Student: The nanobody covers a patch of a bacterial pseudouridine synthase where an alanine-bearing helix meets arginine-rich loops.

The target sequence is: MARYRYLLFHKPHNVLCQFSDGTADDRGPSPSPDSDQQNPRPTLQDYIPVKSVYPVGRLDRDSEGLLLLTNHGQVQHRIIHPRFGHSRTYWVQVEGIPDAAALAQLQRGVTIKDYRTKPAQVHRLDREPDLPPRTPPIRFRKAIPTCWLALTLQEGRNRQVRRMTAAVGFPTLRLVRVALELHSLRPPLRLTLEGLQPGQWRDLTVSEQQRLVSQVFGSHRP

The starting nanobody is: QVQLVESGGGLVQAGGSLRLSCAASGFTSNIDFTAWFRRAPGKEREFVAAIFWINGNTFYTDSVKGRFTISRDHAKNTVSLQMNSLRPEDTAVYYCAADEDAGRYSDEDEYDYWGQGTRVTVSA

The predicted pose of the binder on its target:
């Protein structure tokens, strides 16, 4: 009988959120100075030796942070789909310092493309967050102030955080997913980057796996 | 996939006005920012103004605030730059650009699509 696997990975900047270097995708910023034009783009295969696991939700190539991987398709579906109410927290460094009106607009929802974002928790961080430096560092054009925001979303449309902050005039410079929180049962389960440096991965502990499955399926087990 | 065509450039006396237009065609549903940049003779290209396509929020470089107005027309897929109180320092080739990745609106390296440019000459 095949065992279910559940991995946490701290995805570094500039790693494709897939196991093959095929046509990725979508609209990665080709002219970005962060791109390494002379080498193949790194993928999850370069970091995760475990076979037959798939990302639970994706991160953009130019995003960093917490990625859950599993071979359990129903867990993947139930975490990804917004109707199940699970949340993701991002720390985002933006260009400029958003005022209260911009923060309130992010909190209430903003129109991006043909979609109005759901209400979100948004606040400025009081100090620089405890994160490893990005490699390569953020490119700054001049001495424009930056600040860090925390955004907690129950959805994850394509480049959603980046489009949200851009829409209110404060483009994203660095984006790190720092938590996944499942709320179906009390106490909630919160998965974080604790103990994981960029490029590191681990299995969930037995306790974490049991709690994850219970949170995803409530009182019923598949 | 997106094509941008500028128009409306020309020669104008200082203190005059000019309206530039940028028509977007092709697959435009992914555009986040549309912006104007300019390049004066012998100088680097610099940011002038940007607009977030869907909500109409606008951003300007300091030297043009109060004189220039960027606007959009969803029905025509156009972005315009109304330039008032023109100065000889505004003489440049003006370029329209479009971004699909919600990048830094004032950074030319974030823009995927560019027009050919339209020349504006402001005589003393």
């Amino acid at each position: 009988m095949a065992r279910y696997r559940y991995l946490l990975f701290h995805k570094p900047h500039n790693v494709l959120c897939q196991f093959s270097d095929g046509t990725a995708d979508d609209r990665g910023p080709s002219p970005s100075p962060d791109s390494d034009q002379q080498n193949p783009r790194p993928t999850l295969q370069d970091y995760i030796p475990v076979k037959s696991v798939y990302p639970v939700g994706r991160l953009d190539r130019d995003s960093e942070g917490l990625l859950l991987l599993t071979n359990h398709g129903q867990v993947q579906h139930r975490i990804i789909h917004p109707r199940f109410g699970h949340s993701r927290t991002y720390w985002v460094q933006v260009e400029g310092i958003p005022d209260a009106a911009a923060l309130a607009q992010l909190q209430r929802g903003v129109t991006i493309k043909d979609y109005r974002t759901k209400p979100a928790q948004v606040h400025r961080l009081d100090r620089e967050p405890d994160l490893p430096p990005r490699t390569p560092p953020i490119r700054f054009r001049k001495a424009i102030p930056t600040c860090w925001l925390a955004l907690t979303l129950q959805e994850g449309r394509n480049r959603q955080v980046r489009r949200m902050t851009a829409a209110v005039g404060f483009p994203t410079l660095r984006l790190v997913r720092v938590a996944l929180e499942l709320h179906s049962l009390r106490p909630p389960l919160r998965l974080t980057l604790e103990g994981l440096q960029p490029g590191q991965w681990r299995d969930l502990t037995v306790s974490e796996q049991q709690r994850l499955v219970s949170q995803v399926f409530g009182s019923h087990r598949p | 996939q997106v094509q941008l065509v500028e128009s409306g450039g020309g020669l104008v006396q200082a203190g005059g006005s000019l309206r530039l237009s940028c028509a977007a065609s092709g697959f435009t549903s992914n555009i986040d920012f549309t912006a104007w940049f300019r390049r004066a003779p012998g100088k680097e290209r610099e940011f002038v103004a940007a607009i977030f396509w869907i909500n109409g929020n606008t951003f300007y470089t300091d030297s043009v605030k109060g004189r220039f107005t960027i606007s959009r027309d969803h029905a025509k897929n156009t972005v315009s730059l109304q330039m008032n109180s023109l100065r000889p320092e505004d003489t440049a080739v003006y370029y329209c650009a479009a971004d699909e990745d919600a990048g830094r609106y004032s950074d030319e390296d974030e823009y995927d699509y560019w027009g050919q440019g339209t020349r504006v000459t402001v005589s003393a």

How should I read the comparisons?

Tutor: Each mutant is compared with the parent, the best design so far. All structures, and all gains, losses or ties in binding, are computed rather than measured. Numbering runs sequentially along each chain, without an antibody scheme.

Student: Then I'll name nanobody mutations, and the residues they contact will be the target's. In CDR2, F52 rests on A166 and A167 of the helix. What does F52R do?

Tutor: Predicted affinity decreases sharply, and no reliable binding pose emerges. These alanines probably offer a charged side chain nothing to pair with.

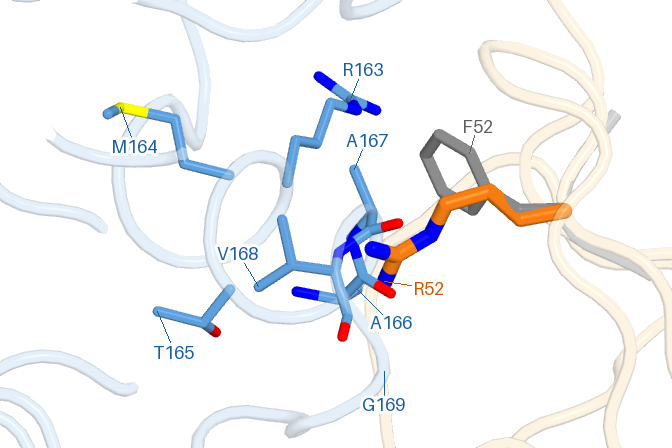
F52R is overlaid on the parent's pose near target A166 and A167, with the old side chain gray, the new one orange and target residues blue. In every panel, a dashed line is a polar contact in that particular model; only those that persist from model to model count as bonds in the text.

Student: In CDR3, D101's backbone hydrogen-bonds to R159, and S106 hydrogen-bonds to R141. What about D101E with S106E?

Tutor: The pair is predicted to be tolerated, with no real change, so the parent stays. E101 keeps its bond. E106 forms a salt bridge with R141 but sits near the target's E95, so attraction and repulsion may cancel.

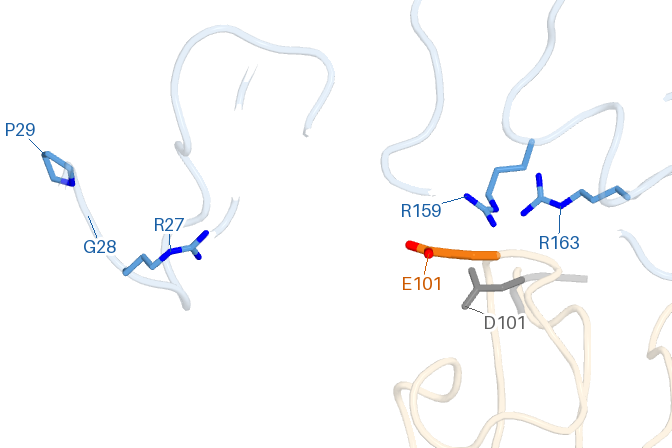
D101E is shown with target R159 and R163.

Student: And replacing that serine beside R141 through S106R?

Tutor: Predicted affinity increases, making this the parent. R106 forms a salt bridge with E95 and lies against R141 and I144, while the nanobody's D107 pairs with R141. A long, positive side chain seems to suit E95.

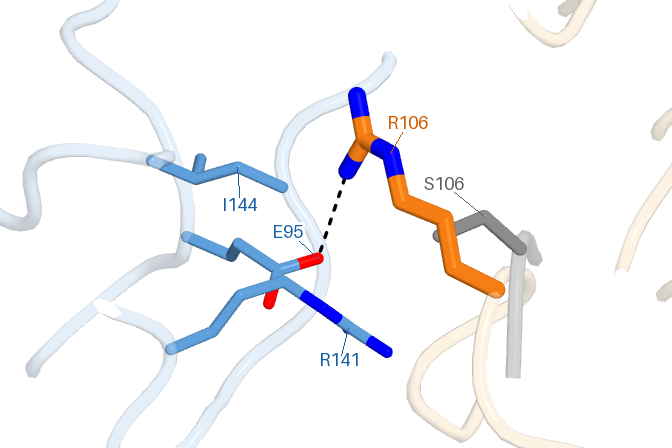
S106R is shown with target E95, R141 and I144.

Student: F52 covers the two alanines, and I54 lies against T111 and K113. How does F52L with I54M fare?

Tutor: It scores below the parent. L52 reaches only A167, and M54 just grazes K113. Both lose packing, so either could be responsible.

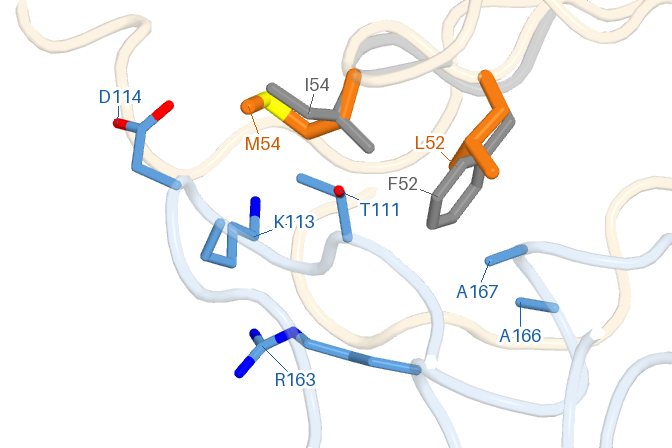
F52L and I54M appear with target T111, K113, A166 and A167.

Student: F33 in CDR1 shares A166 with F52. What about F33Y with F52N?

Tutor: They are predicted to destabilize the complex greatly, leaving no trustworthy pose. Both add polarity over a nonpolar spot, a plausible cause.

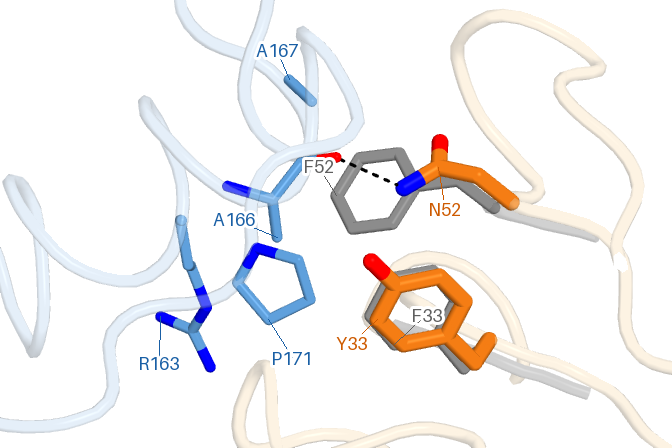
F33Y and F52N appear with target R163, A166, A167 and P171.

Student: In CDR3, D99 has no lasting target contact, and D109 forms a salt bridge with R139. What comes of D99Q with D109E?

Tutor: This mutant scores above the parent and replaces it. Q99 still makes no consistent contact, E109 keeps the bridge, and some interactions elsewhere disappear. The contacts don't explain the gain.

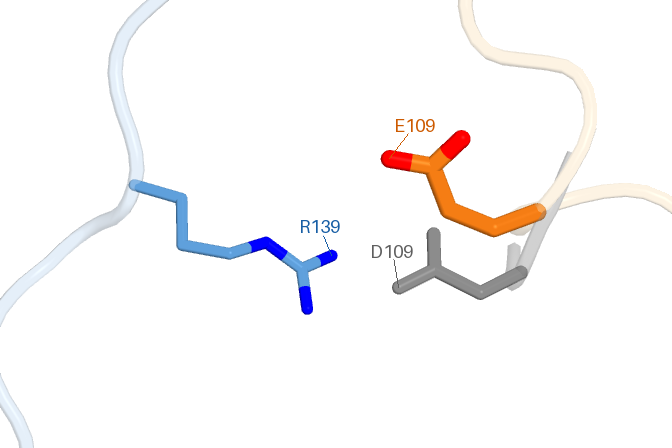
D109E is shown with target R139.

Student: D32 in CDR1 pairs with both K113 and R163. What if D32E accompanies F52I at the alanines?

Tutor: Predicted affinity decreases steeply. E32 keeps R163 but loses K113, and I52 keeps A167 but loses A166. The missing charge pair, the missing ring or both may matter.

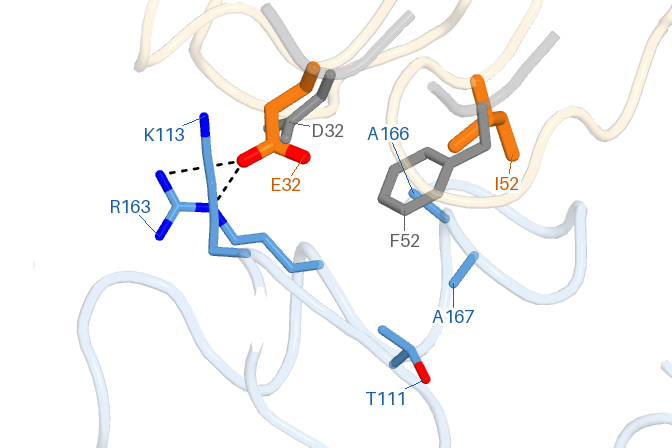
D32E and F52I appear with target K113, R163, A166 and A167.

Student: D101 now forms salt bridges with R159 and R163, and F33 still touches A166. How about F33R with D101P?

Tutor: The combination is predicted to be severely damaging, and its placement is uncertain. Adding a positive charge and removing a negative one probably clashes with this basic surface, and proline may also distort CDR3.

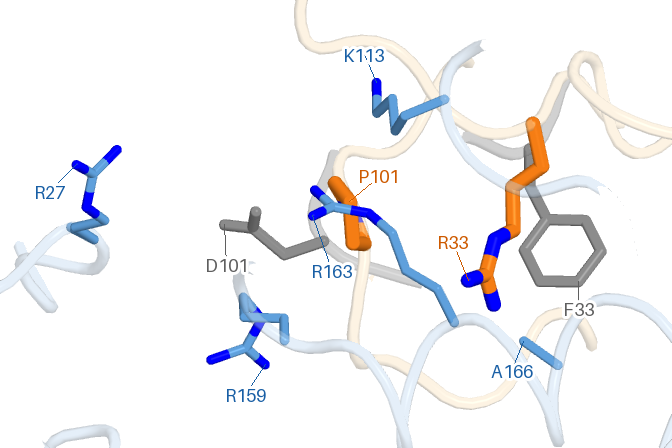
F33R and D101P are overlaid on the parent's pose near target R159, R163 and A166.

Student: I54 now contacts T111 and I112, while Y105 in CDR3 contacts G169 and P171. What do I54Y and Y105F do?

Tutor: They are predicted to be advantageous, and both carry forward. Y54 spans T111, I112 and K113, and F105 keeps its contacts without the hydroxyl. The broader side chain at 54 may help, though neither mutation is seen alone.

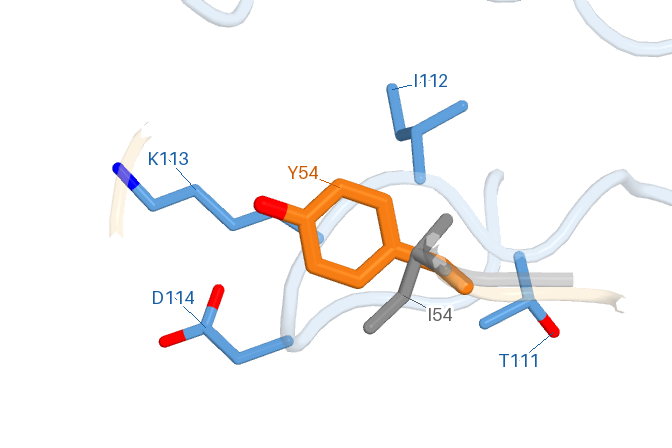
I54Y is shown with target T111, I112 and K113.

Student: F59 in CDR2 lies on V168 and G169, and G103 in CDR3 skims A166 and P171. And F59R with G103V?

Tutor: That mutant scores below the parent. R59 hydrogen-bonds to G169's backbone but leaves V168, and V103 makes only glancing contacts. The nanobody's F52, Y54 and F105 each lose some packing, suggesting a poorer overall fit.

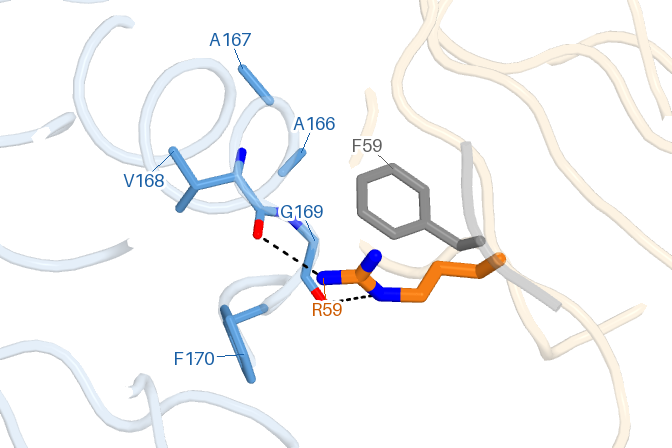
F59R is shown with target V168, G169 and F170.

Student: A102 in CDR3 touches R163, and F105 covers G169 and P171. What happens with A102I and F105I?

Tutor: They are predicted to stabilize the complex, giving a new parent. The pose shifts: I102 lies against R159, R162 and R163, its backbone bonding to R159, while I105 keeps P171. Arginine's hydrocarbon stem can support nonpolar packing, which may explain the gain, but the credit belongs to the pair.

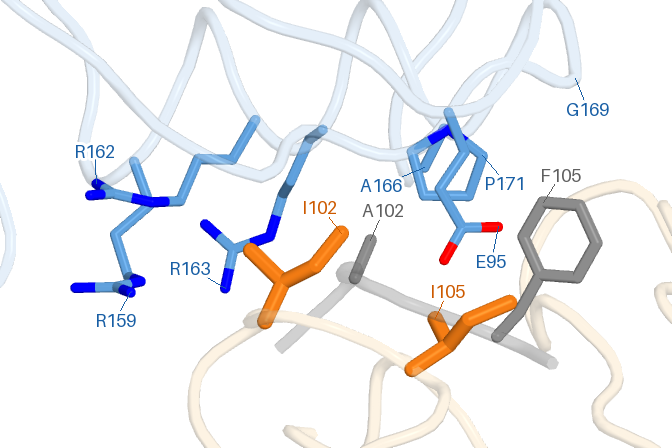
A102I and F105I appear with target R159, R162, R163 and P171.

Student: N30 in CDR1 only brushes K113, and F59 now sits on G169 and P171. What about N30W with F59M?

Tutor: There is a large decrease in predicted affinity. W30 still hardly reaches K113, and M59 keeps both partners. The nanobody's N57 loses its bond to A166, but the contacts don't clearly account for so large a drop.

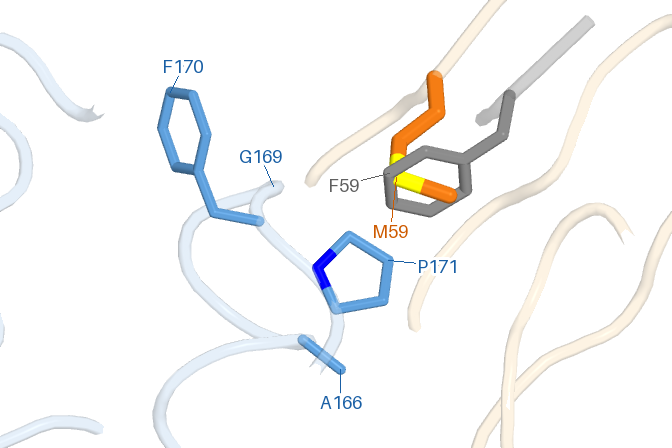
F59M is shown with target A166, G169 and P171.

Student: I105 rests against P171. How does I105P compare?

Tutor: It is predicted to be damaging. P105 still touches P171, but neighbouring R106 loses its packing against E95. Proline may restrict the loop's shape unhelpfully.

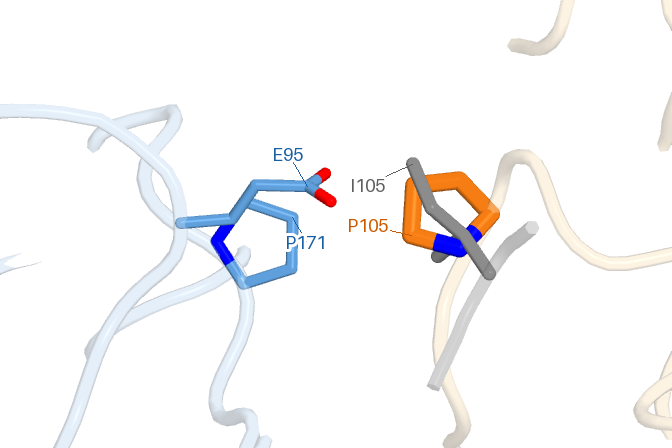
I105P is shown with target E95 and P171.

Student: Y54 now leans on K113 alone. What does Y54K do?

Tutor: It scores far below the parent. K54 hydrogen-bonds to K113's backbone, and the nanobody's D32 regains its bridge to K113. Those polar gains apparently cannot replace a ring lying along the target's lysine.

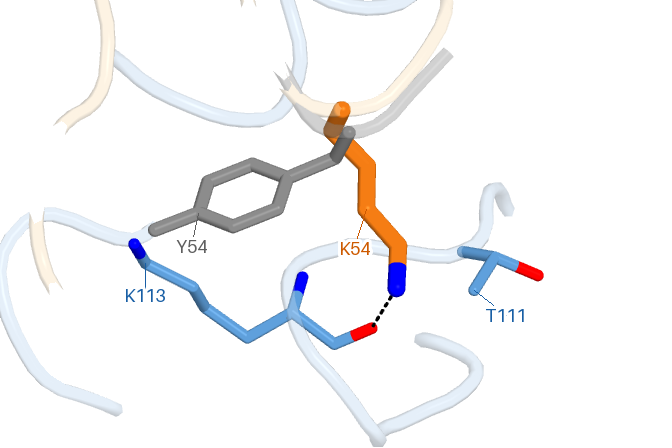
Y54K is shown with target T111 and K113.

Student: R106 contacts E95, R141 and I144, and F52 covers the alanines. What about F52N with R106G?

Tutor: Predicted affinity decreases greatly, with no dependable pose. Removing both a nonpolar contact and a salt bridge probably weakens two parts of the modelled interface at once.

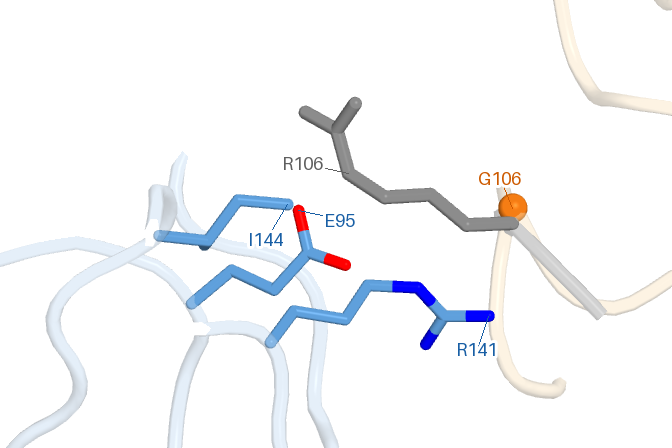
R106G is overlaid on the parent's pose near target E95, R141 and I144.

Student: And F52K with Y54D, replacing the rings on the alanines and K113?

Tutor: They are predicted to destabilize the complex severely. No convincing pose remains, likely because charged groups are poor substitutes for this aromatic packing.

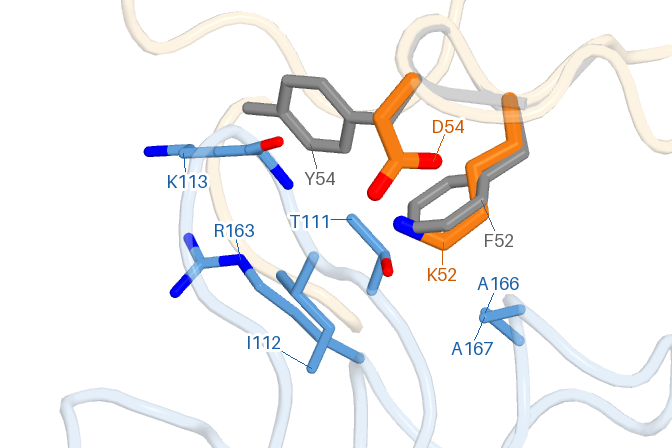
F52K and Y54D are overlaid on the parent's pose near target K113, A166 and A167.

Student: Which design is best overall?

Tutor: The one carrying I54Y, D99Q, A102I, Y105I, S106R and D109E. It scores far above the start, and its interface is confidently predicted.

Its sequence is: QVQLVESGGGLVQAGGSLRLSCAASGFTSNIDFTAWFRRAPGKEREFVAAIFWYNGNTFYTDSVKGRFTISRDHAKNTVSLQMNSLRPEDTAVYYCAAQEDIGRIRDEEEYDYWGQGTRVTVSA

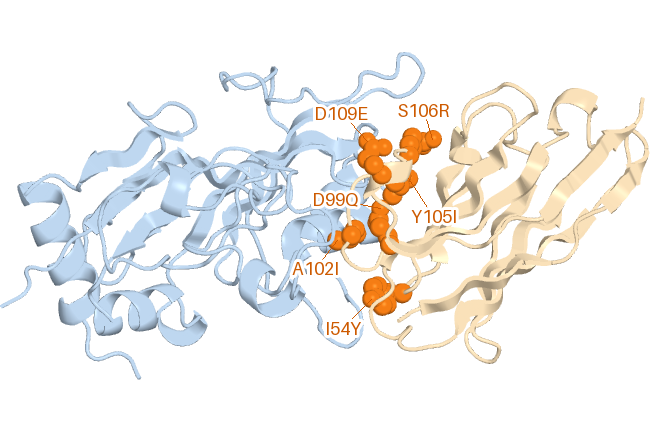
The whole final complex shows the target in pale blue and the nanobody in pale orange, with side chains that differ from the start as orange spheres.

Student: So what does this target want from a binder?

Tutor: The predictions favor a nonpolar centre. The nanobody's F33 and F52 cover the helix alanines, F59 covers G169 and P171, and Y54 lies along K113. Isoleucines at 102 and 105, favored as a pair, meet the arginine stems and P171.

Around that centre, the favored design matches polar groups locally. Its N55 and N57 bond to the helix backbone, D32 pairs with R163, D107 with R141, and R106 with E95. Although the surface is largely basic, position 106 does best with a positive charge.

The predictions argue against a positive charge at 52 or 54 and proline at 105. Every mutant that replaces F52 scores lower, even with leucine or isoleucine there. So do those replacing F33 or F59, though these always carry a second mutation, making that evidence less direct.